# Nanobody mutations against an AsnC family transcriptional regulator

The target was a bacterial AsnC family transcriptional regulator.

Target sequence: MATAMVLVTADPGKDRKVAQELKKIKGIEGVCLVSGLYDVVATVRGGSAEDILGTVYDKIRALPGVRGSHTMFCLEV

Starting nanobody, numbered sequentially along the chain: QVQLQESGGGLVQAGGSLRLSCAVSGSVFFIVEMDWYRQAPGKQRELVASLRSGGSTNYADSVKGRFTITRDNAKNTVYLQMNSLKPEDTAVYYCHALIVLSIYNTDAYDYWGQGTQVTVSS

Here is the predicted structure of the unmutated complex.
């Protein structure tokens, strides 16, 4: 089981729609609109880091209105 | 450093078959996508087949039913099985991959091979 925080940038005016669509993707457990350099943050879980990267590249970045993303893998403390 | 090396090209008669291979060498963490492109003399480079990490494939209409892309994850190698070859399949075939190099930098970068010539004689 792996966990990542995925920071997403969206096209102007698309952040709310992107957040709504992210919630529908399997493995995404939390989605927030955020302020600052990014527009949306999602918590993504998968069986492995490779599974999470598959979700990022095949699902998250494929959403209409997503301009980019940055994946930060979590270490449990 | 990551390198892509194609092999398996050559001369074949129309109706024949070839299998191209593309081996990825170097330190890689995750291969997002592996593709085959081709470029015939005087033509633009075109996508022939693609294979994403989740297993989905896509093919150019001109090769559907004749070409099959597969991957051996243990060897980081992609194959293009080309059956029922036609003279219009004559081109330089290029391997392309979109690769994440490490868990510490999850951006993906494009890598290209040098190409392998396929010539289909009538």
């Amino acid at each position: 089981m792996a966990t990542a925080m995925v920071l997403v940038t969206a096209d102007p005016g698309k952040d709310r729609k992107v957040a709504q669509e992210l919630k529908k993707i399997k493995g995404i457990e939390g989605v927030c609109l955020v302020s600052g350099l990014y527009d949306v943050v999602a918590t993504v879980r998968g069986g492995s880091a490779e599974d999470i990267l598959g979700t990022v590249y095949d699902k998250i970045r494929a959403l209409p209105g997503v301009r980019g993303s940055h994946t930060m893998f979590c270490l449990e403390v | 450093q990551v390198q892509l090396q194609e092999s398996g090209g050559g001369l074949v008669q129309a109706g024949g078959s070839l299998r191209l291979s593309c081996a990825v060498s170097g330190s890689v963490f995750f291969i997002v996508e592996m593709d085959w492109y081709r470029q015939a003399p005087g033509k633009q480079r075109e996508l022939v087949a693609s294979l994403r990490s989740g297993g989905s494939t896509n093919y150019a209409d001109s090769v559907k039913g004749r070409f099959t892309i597969t991957r051996d994850n243990a060897k980081n190698t992609v194959y293009l099985q080309m059956n029922s070859l036609k003279p219009e399949d004559t081109a330089v075939y290029y391997c392309h991959a979109l690769i994440v190099l490490s868990i510490y930098n999850t951006d993906a970068y494009d890598y290209w091979g040098q190409g392998t010539q396929v010539t289909v004689s009538s």

All structures and binding effects below came from computational prediction, not laboratory measurement.

## I to L at position 103, T to F at position 106

Assessed first, the variant with I to L at position 103 and T to F at position 106 was predicted to underperform the starting binder. In CDR3, I103 had packed on target strand residue F73, while T106 contacted target L53, T71 and F73 and hydrogen-bonded to Y57 and the T71 backbone. The variant could not be placed reliably; phenylalanine's bulk and missing hydroxyl may have contributed.

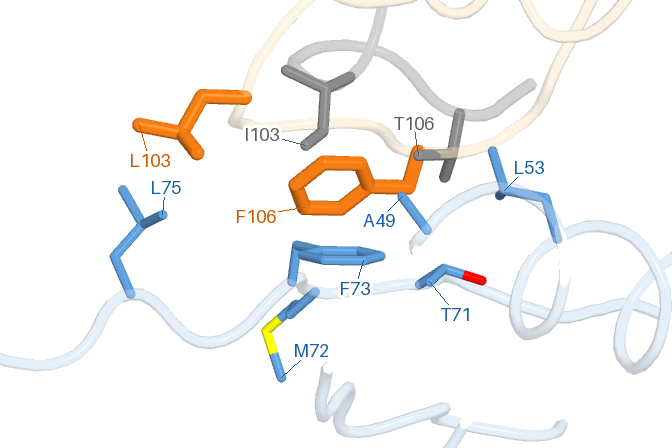
The mutations at 103 and 106 near target L53, T71 and F73, with old side chains gray, new ones orange and target residues blue. Throughout, dashed lines are the polar contacts of just the one model drawn; some don't hold up in repeat predictions, and the text doesn't count them.

## F to L at position 29, F to W at position 30

With F to L at position 29 and F to W at position 30, the binder was expected to bind far more tightly. Both CDR1 positions kept their helical target partners: A49, E50 and L53 for 29, and E50, L53 and G54 for 30. Binder G54 gained a backbone hydrogen bond to target D58 and binder Y104 reached target L75, while R52 and T106 lost contacts. Neither mutation could be credited alone. This became the parent sequence.

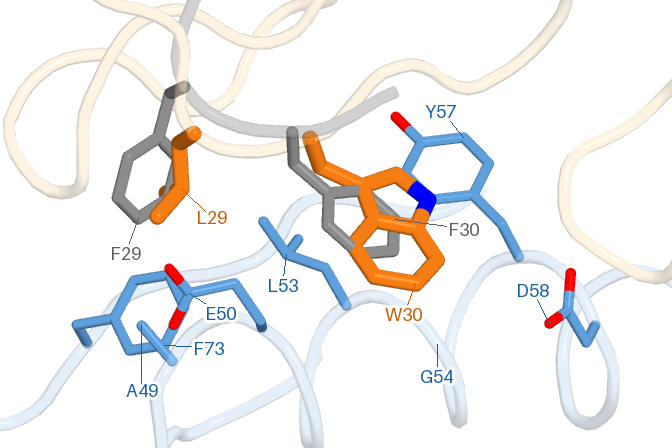
The mutations at 29 and 30 beside target A49, E50, L53 and G54.

## D to T at position 107

Against the parent sequence, D to T at position 107 roughly tied on predicted affinity and was not kept. The CDR3 aspartate had only grazed target H70, and threonine made no lasting contact, suggesting little depended on this side chain.

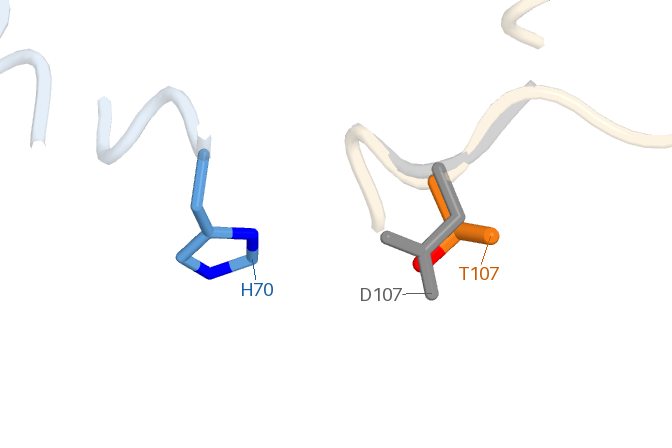
D to T at 107 near target H70.

## V to T at position 32, Y to R at position 104

The variant with V to T at position 32 and Y to R at position 104 was predicted to fall far below the parent sequence. In CDR1, T32 still packed on target Y57, but R104 scarcely reached target L75, where tyrosine had packed. Both mutations put more polar groups beside hydrophobic surfaces, a possible cost.

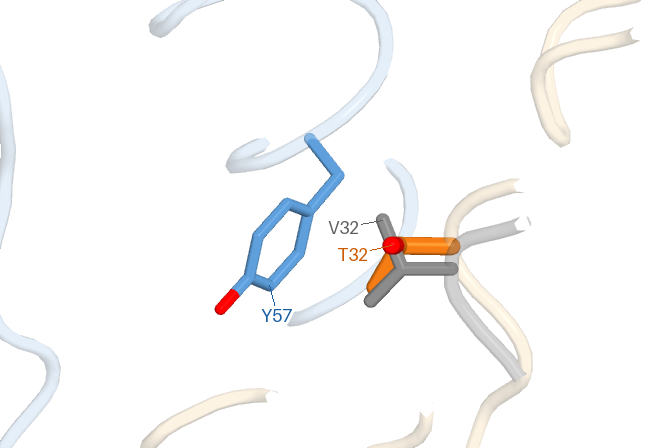
V to T at 32 beside target Y57.

## S to L at position 53, I to V at position 103

With S to L at position 53 and I to V at position 103, much weaker binding was expected. No dependable binding mode emerged. Leucine could not replace the CDR2 serine's hydrogen bond to target D58, and valine offered target F73 less surface; either might have mattered.

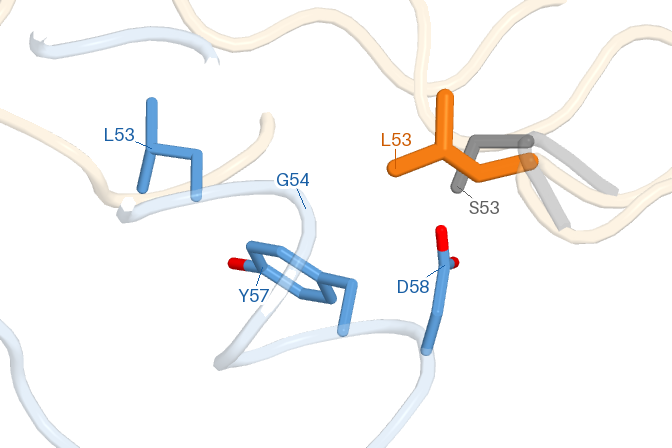
S to L at 53 near target Y57 and D58, with the variant laid onto the parent's pose.

## L to D at position 29, R to K at position 52

Against the parent sequence, L to D at position 29 with R to K at position 52 lost heavily on predicted affinity. The variant's placement was uncertain. Binder R52 had only brushed target Y57, whereas L29 had packed on target A49, E50 and L53. A carboxylate beside that partly nonpolar, partly acidic patch was a plausible, unisolated cause.

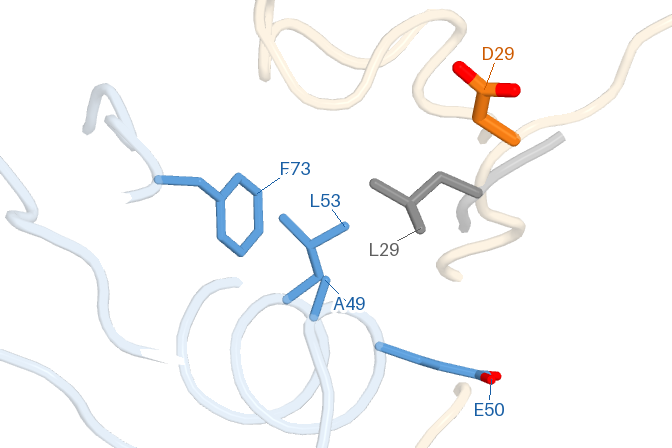
L to D at 29 near target A49, E50 and L53.

## G to D at position 54

Assessed alone, G to D at position 54 was predicted to perform like the parent sequence and was not adopted. The CDR2 glycine's backbone hydrogen bond to target D58 gave way to packing between like charges, and binder Y104 left target L75. The contacts did not explain this tolerance.

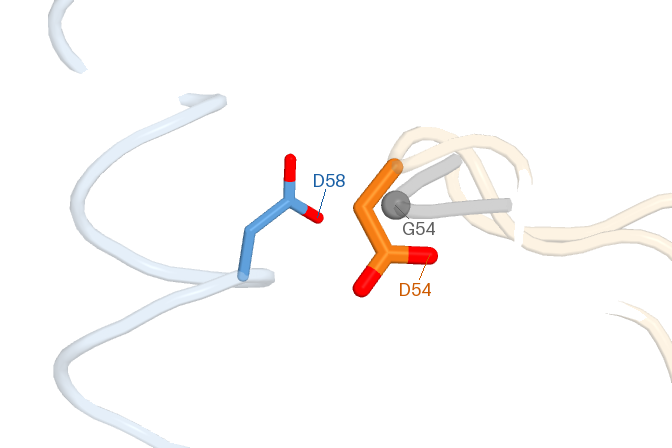
G to D at binder position 54 beside target D58.

## V to I at position 100, I to T at position 103

With V to I at position 100 and I to T at position 103, the binder was expected to bind about as tightly, so the parent sequence stayed. Position 100 still packed on target L53 and Y57, and 103 on F73, though binder Y104 lost target L75. Retaining branched side chains may have preserved the fit.

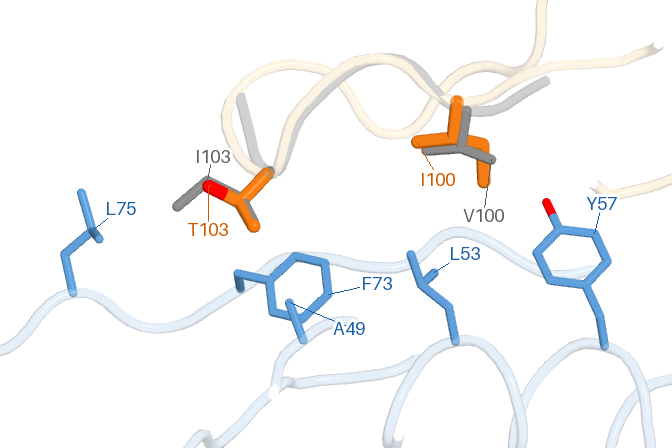
The mutations at 100 and 103 near target L53, Y57 and F73.

## W to H at position 30

Against the parent sequence, W to H at position 30 lost on predicted affinity. Histidine hydrogen-bonded to target E50 and still packed on E50 and L53, but no longer covered target G54. This helix face apparently favored a more hydrophobic ring over an extra hydrogen bond.

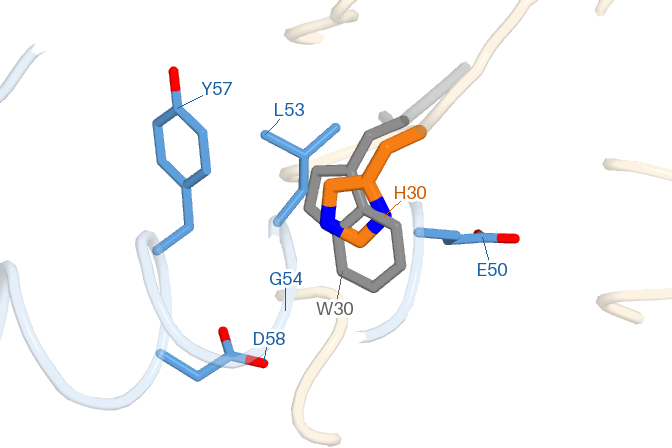
W to H at 30 beside target E50, L53 and G54.

## V to A at position 32, A to F at position 108

The variant with V to A at position 32 and A to F at position 108 was predicted to outperform the parent sequence, and replaced it. Where A108 had hardly met target Y57, F108 packed on Y57 and loop residue R61. Binder A32 stayed against Y57, W30 reached it, and E33 and R52 gained hydrogen bonds to it, although binder S53 and G54 lost theirs to target D58. Together, the mutations seemed to enclose the tyrosine more fully.

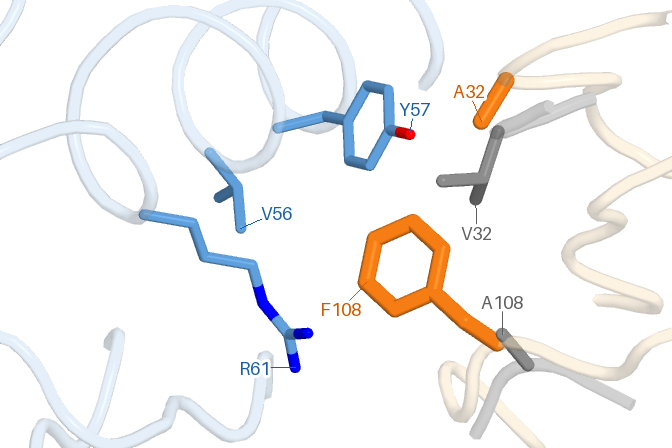
The mutations at 32 and 108 around target V56, Y57 and R61.

## A to I at position 32, S to Y at position 53

With A to I at position 32 and S to Y at position 53, the binder was expected to bind far less tightly. Its position on the target was unresolved. Binder A32 had packed on target Y57, while S53 had no stable contact; either larger replacement may have crowded the interface.

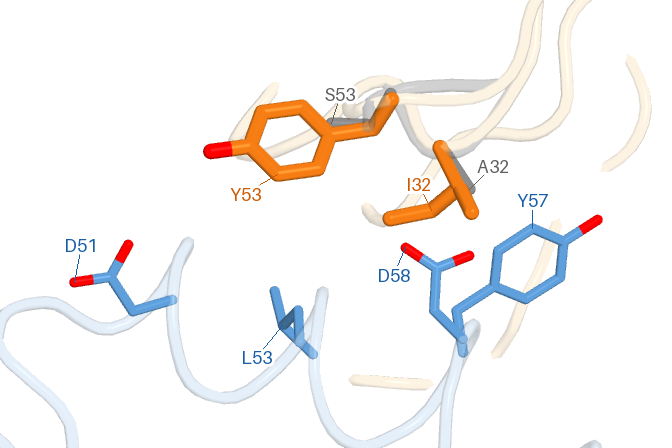
The mutations at 32 and 53 near target Y57 and D58, with the variant laid onto the parent's pose.

## E to D at position 33, D to H at position 107

Against the parent sequence, E to D at position 33 with D to H at position 107 lost badly on predicted affinity. No trustworthy complex resulted. Binder D107 had been marginal at target H70, but E33 in CDR1 had hydrogen-bonded to target Y57, which the shorter aspartate might not have reached.

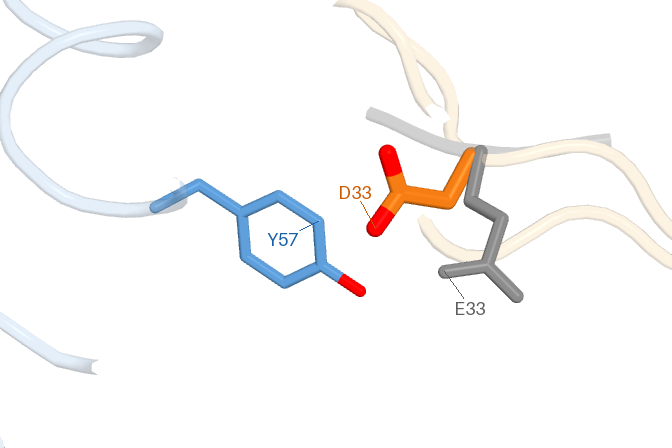
E to D at 33 near target Y57, with the variant laid onto the parent's pose.

## E to I at position 33, I to M at position 103

Assessed together, E to I at position 33 and I to M at position 103 were predicted to underperform the parent sequence by a wide margin. Binder M103 still packed on target F73, but I33 could not hydrogen-bond to target Y57 and scarcely contacted it. Binder R52 also lost both its hydrogen bonds to Y57, suggesting a coupled network.

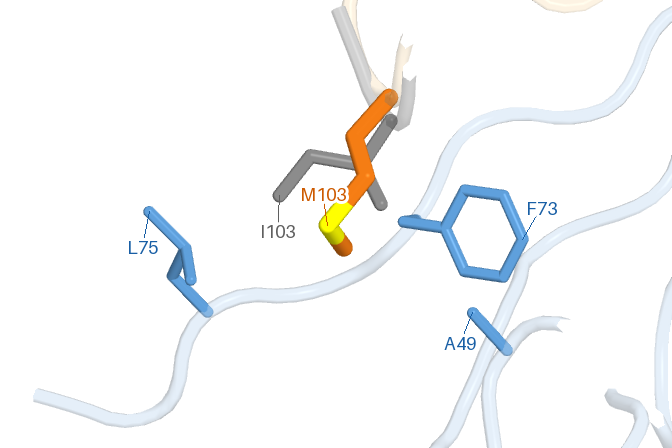
I to M at 103 near target A49, F73 and L75.

## E to I at position 33, L to M at position 98

With E to I at position 33 and L to M at position 98, binding was expected to weaken sharply. In CDR3, M98 packed on target Y57 as leucine had, yet the same hydrogen bonds from binder positions 33 and 52 vanished. The repetition pointed toward the shared mutation at 33.

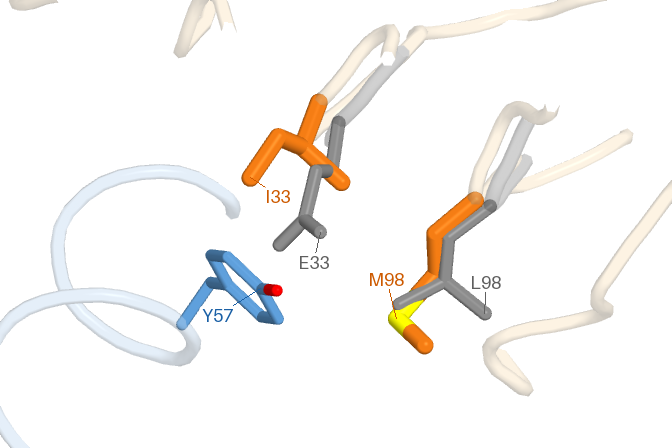
The mutations at 33 and 98 beside target Y57.

## R to L at position 52

Against the parent sequence, R to L at position 52 lost on predicted affinity. The CDR2 arginine had formed two hydrogen bonds with target Y57, one to its backbone, and a salt bridge with target D58. Leucine retained only the packing on Y57, implying that the polar contacts mattered.

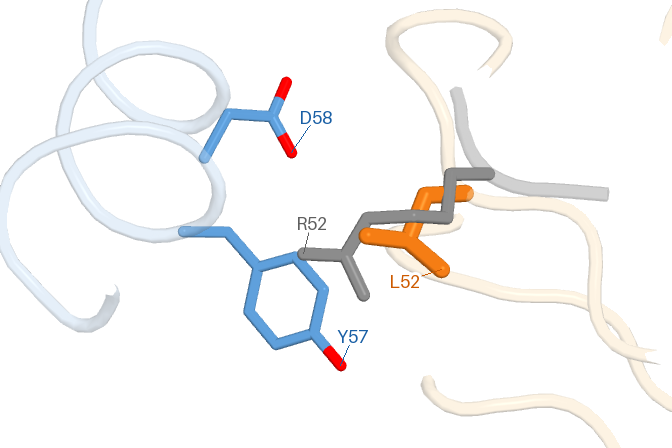
R to L at 52 beside target Y57 and D58.

## E to Y at position 33, F to W at position 108

The variant with E to Y at position 33 and F to W at position 108 was predicted to trail the parent sequence badly. Binder W108 kept target Y57 and R61, but Y33 merely packed on Y57, and binder R52 again lost its hydrogen bonds there. Extra aromatic surface seemed a poor substitute for that network.

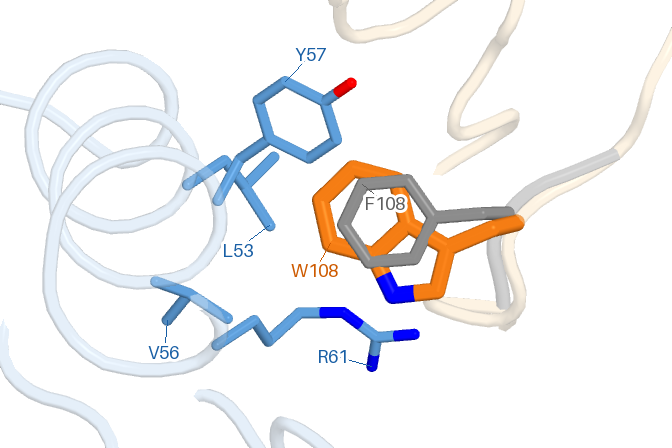
F to W at 108 near target V56, Y57 and R61.

## I to L at position 103, Y to I at position 104

With I to L at position 103 and Y to I at position 104, the binder was expected to bind less tightly. Binder L103 kept target F73, while I104 lost target L75. That contact had also disappeared in variants that tied, so its loss was at most a partial explanation.

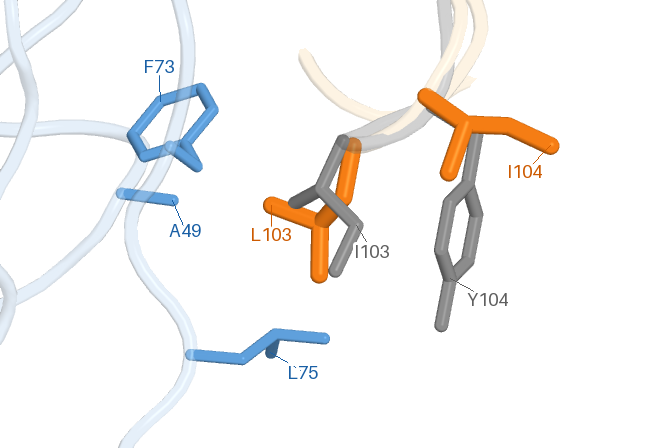
The mutations at 103 and 104 near target F73 and L75.

## W to F at position 30

Against the parent sequence, W to F at position 30 won on predicted affinity and was kept. Phenylalanine still covered target E50, L53 and G54 but gave up Y57, and binder R52 lost one hydrogen bond to Y57. Binder L29, E33 and F108 gained packing on target E50, Y57 and V56, respectively, so the smaller ring may have let them settle closer. Restoring the original F30 also hinted that L29 had driven the earlier gain, though in a different background.

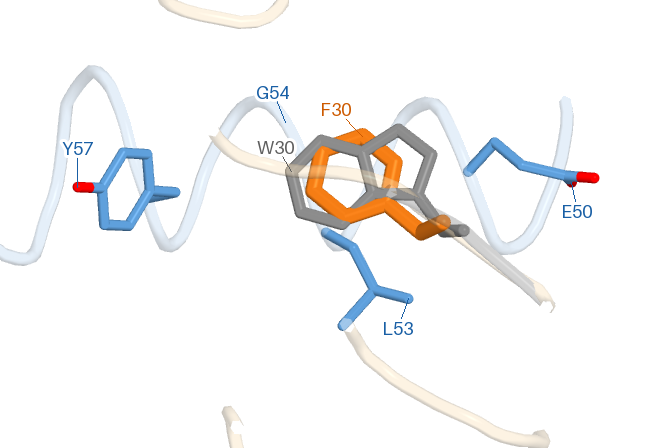
W to F at 30 beside target E50, L53, G54 and Y57.

## What the predictions favored

The best design combined F to L at position 29, V to A at position 32 and A to F at position 108. It had a confidently modelled interface and was predicted to bind far better than the start.

Final sequence: QVQLQESGGGLVQAGGSLRLSCAVSGSVLFIAEMDWYRQAPGKQRELVASLRSGGSTNYADSVKGRFTITRDNAKNTVYLQMNSLKPEDTAVYYCHALIVLSIYNTDFYDYWGQGTQVTVSS

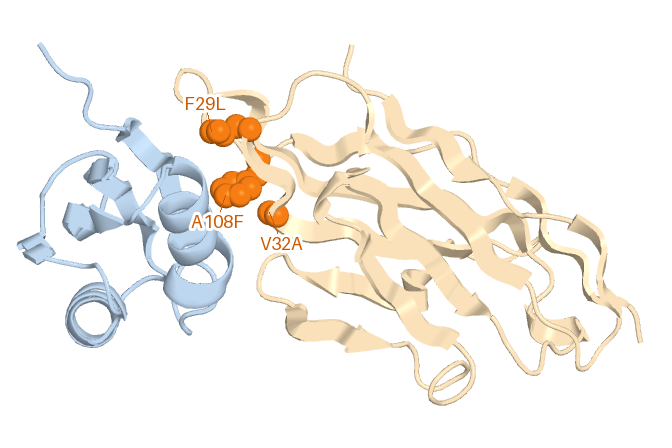
The final complex, with the target pale blue, the binder pale orange and side chains differing from the start as orange spheres.

The predictions favored surrounding target Y57 with a small residue at binder position 32, phenylalanine at 108 and leucine at 98, alongside hydrogen bonds from E33 and R52. Target D58 was met by R52's positive charge and by hydrogen bonds from binder S53 and G54. The target's A49, E50, L53 and G54 patch suited hydrophobic side chains: leucine at binder position 29, and phenylalanine over tryptophan or histidine at 30. Binder V100, I103, Y104 and T106 extended the interface across target L53, F73, L75 and T71.

Replacing R52 with leucine was disfavored even alone. So was every variant that replaced E33 or Y104, enlarged binder position 53, or put an acid at 29 or a ring at 106, although each carried a second mutation that could have shared the blame.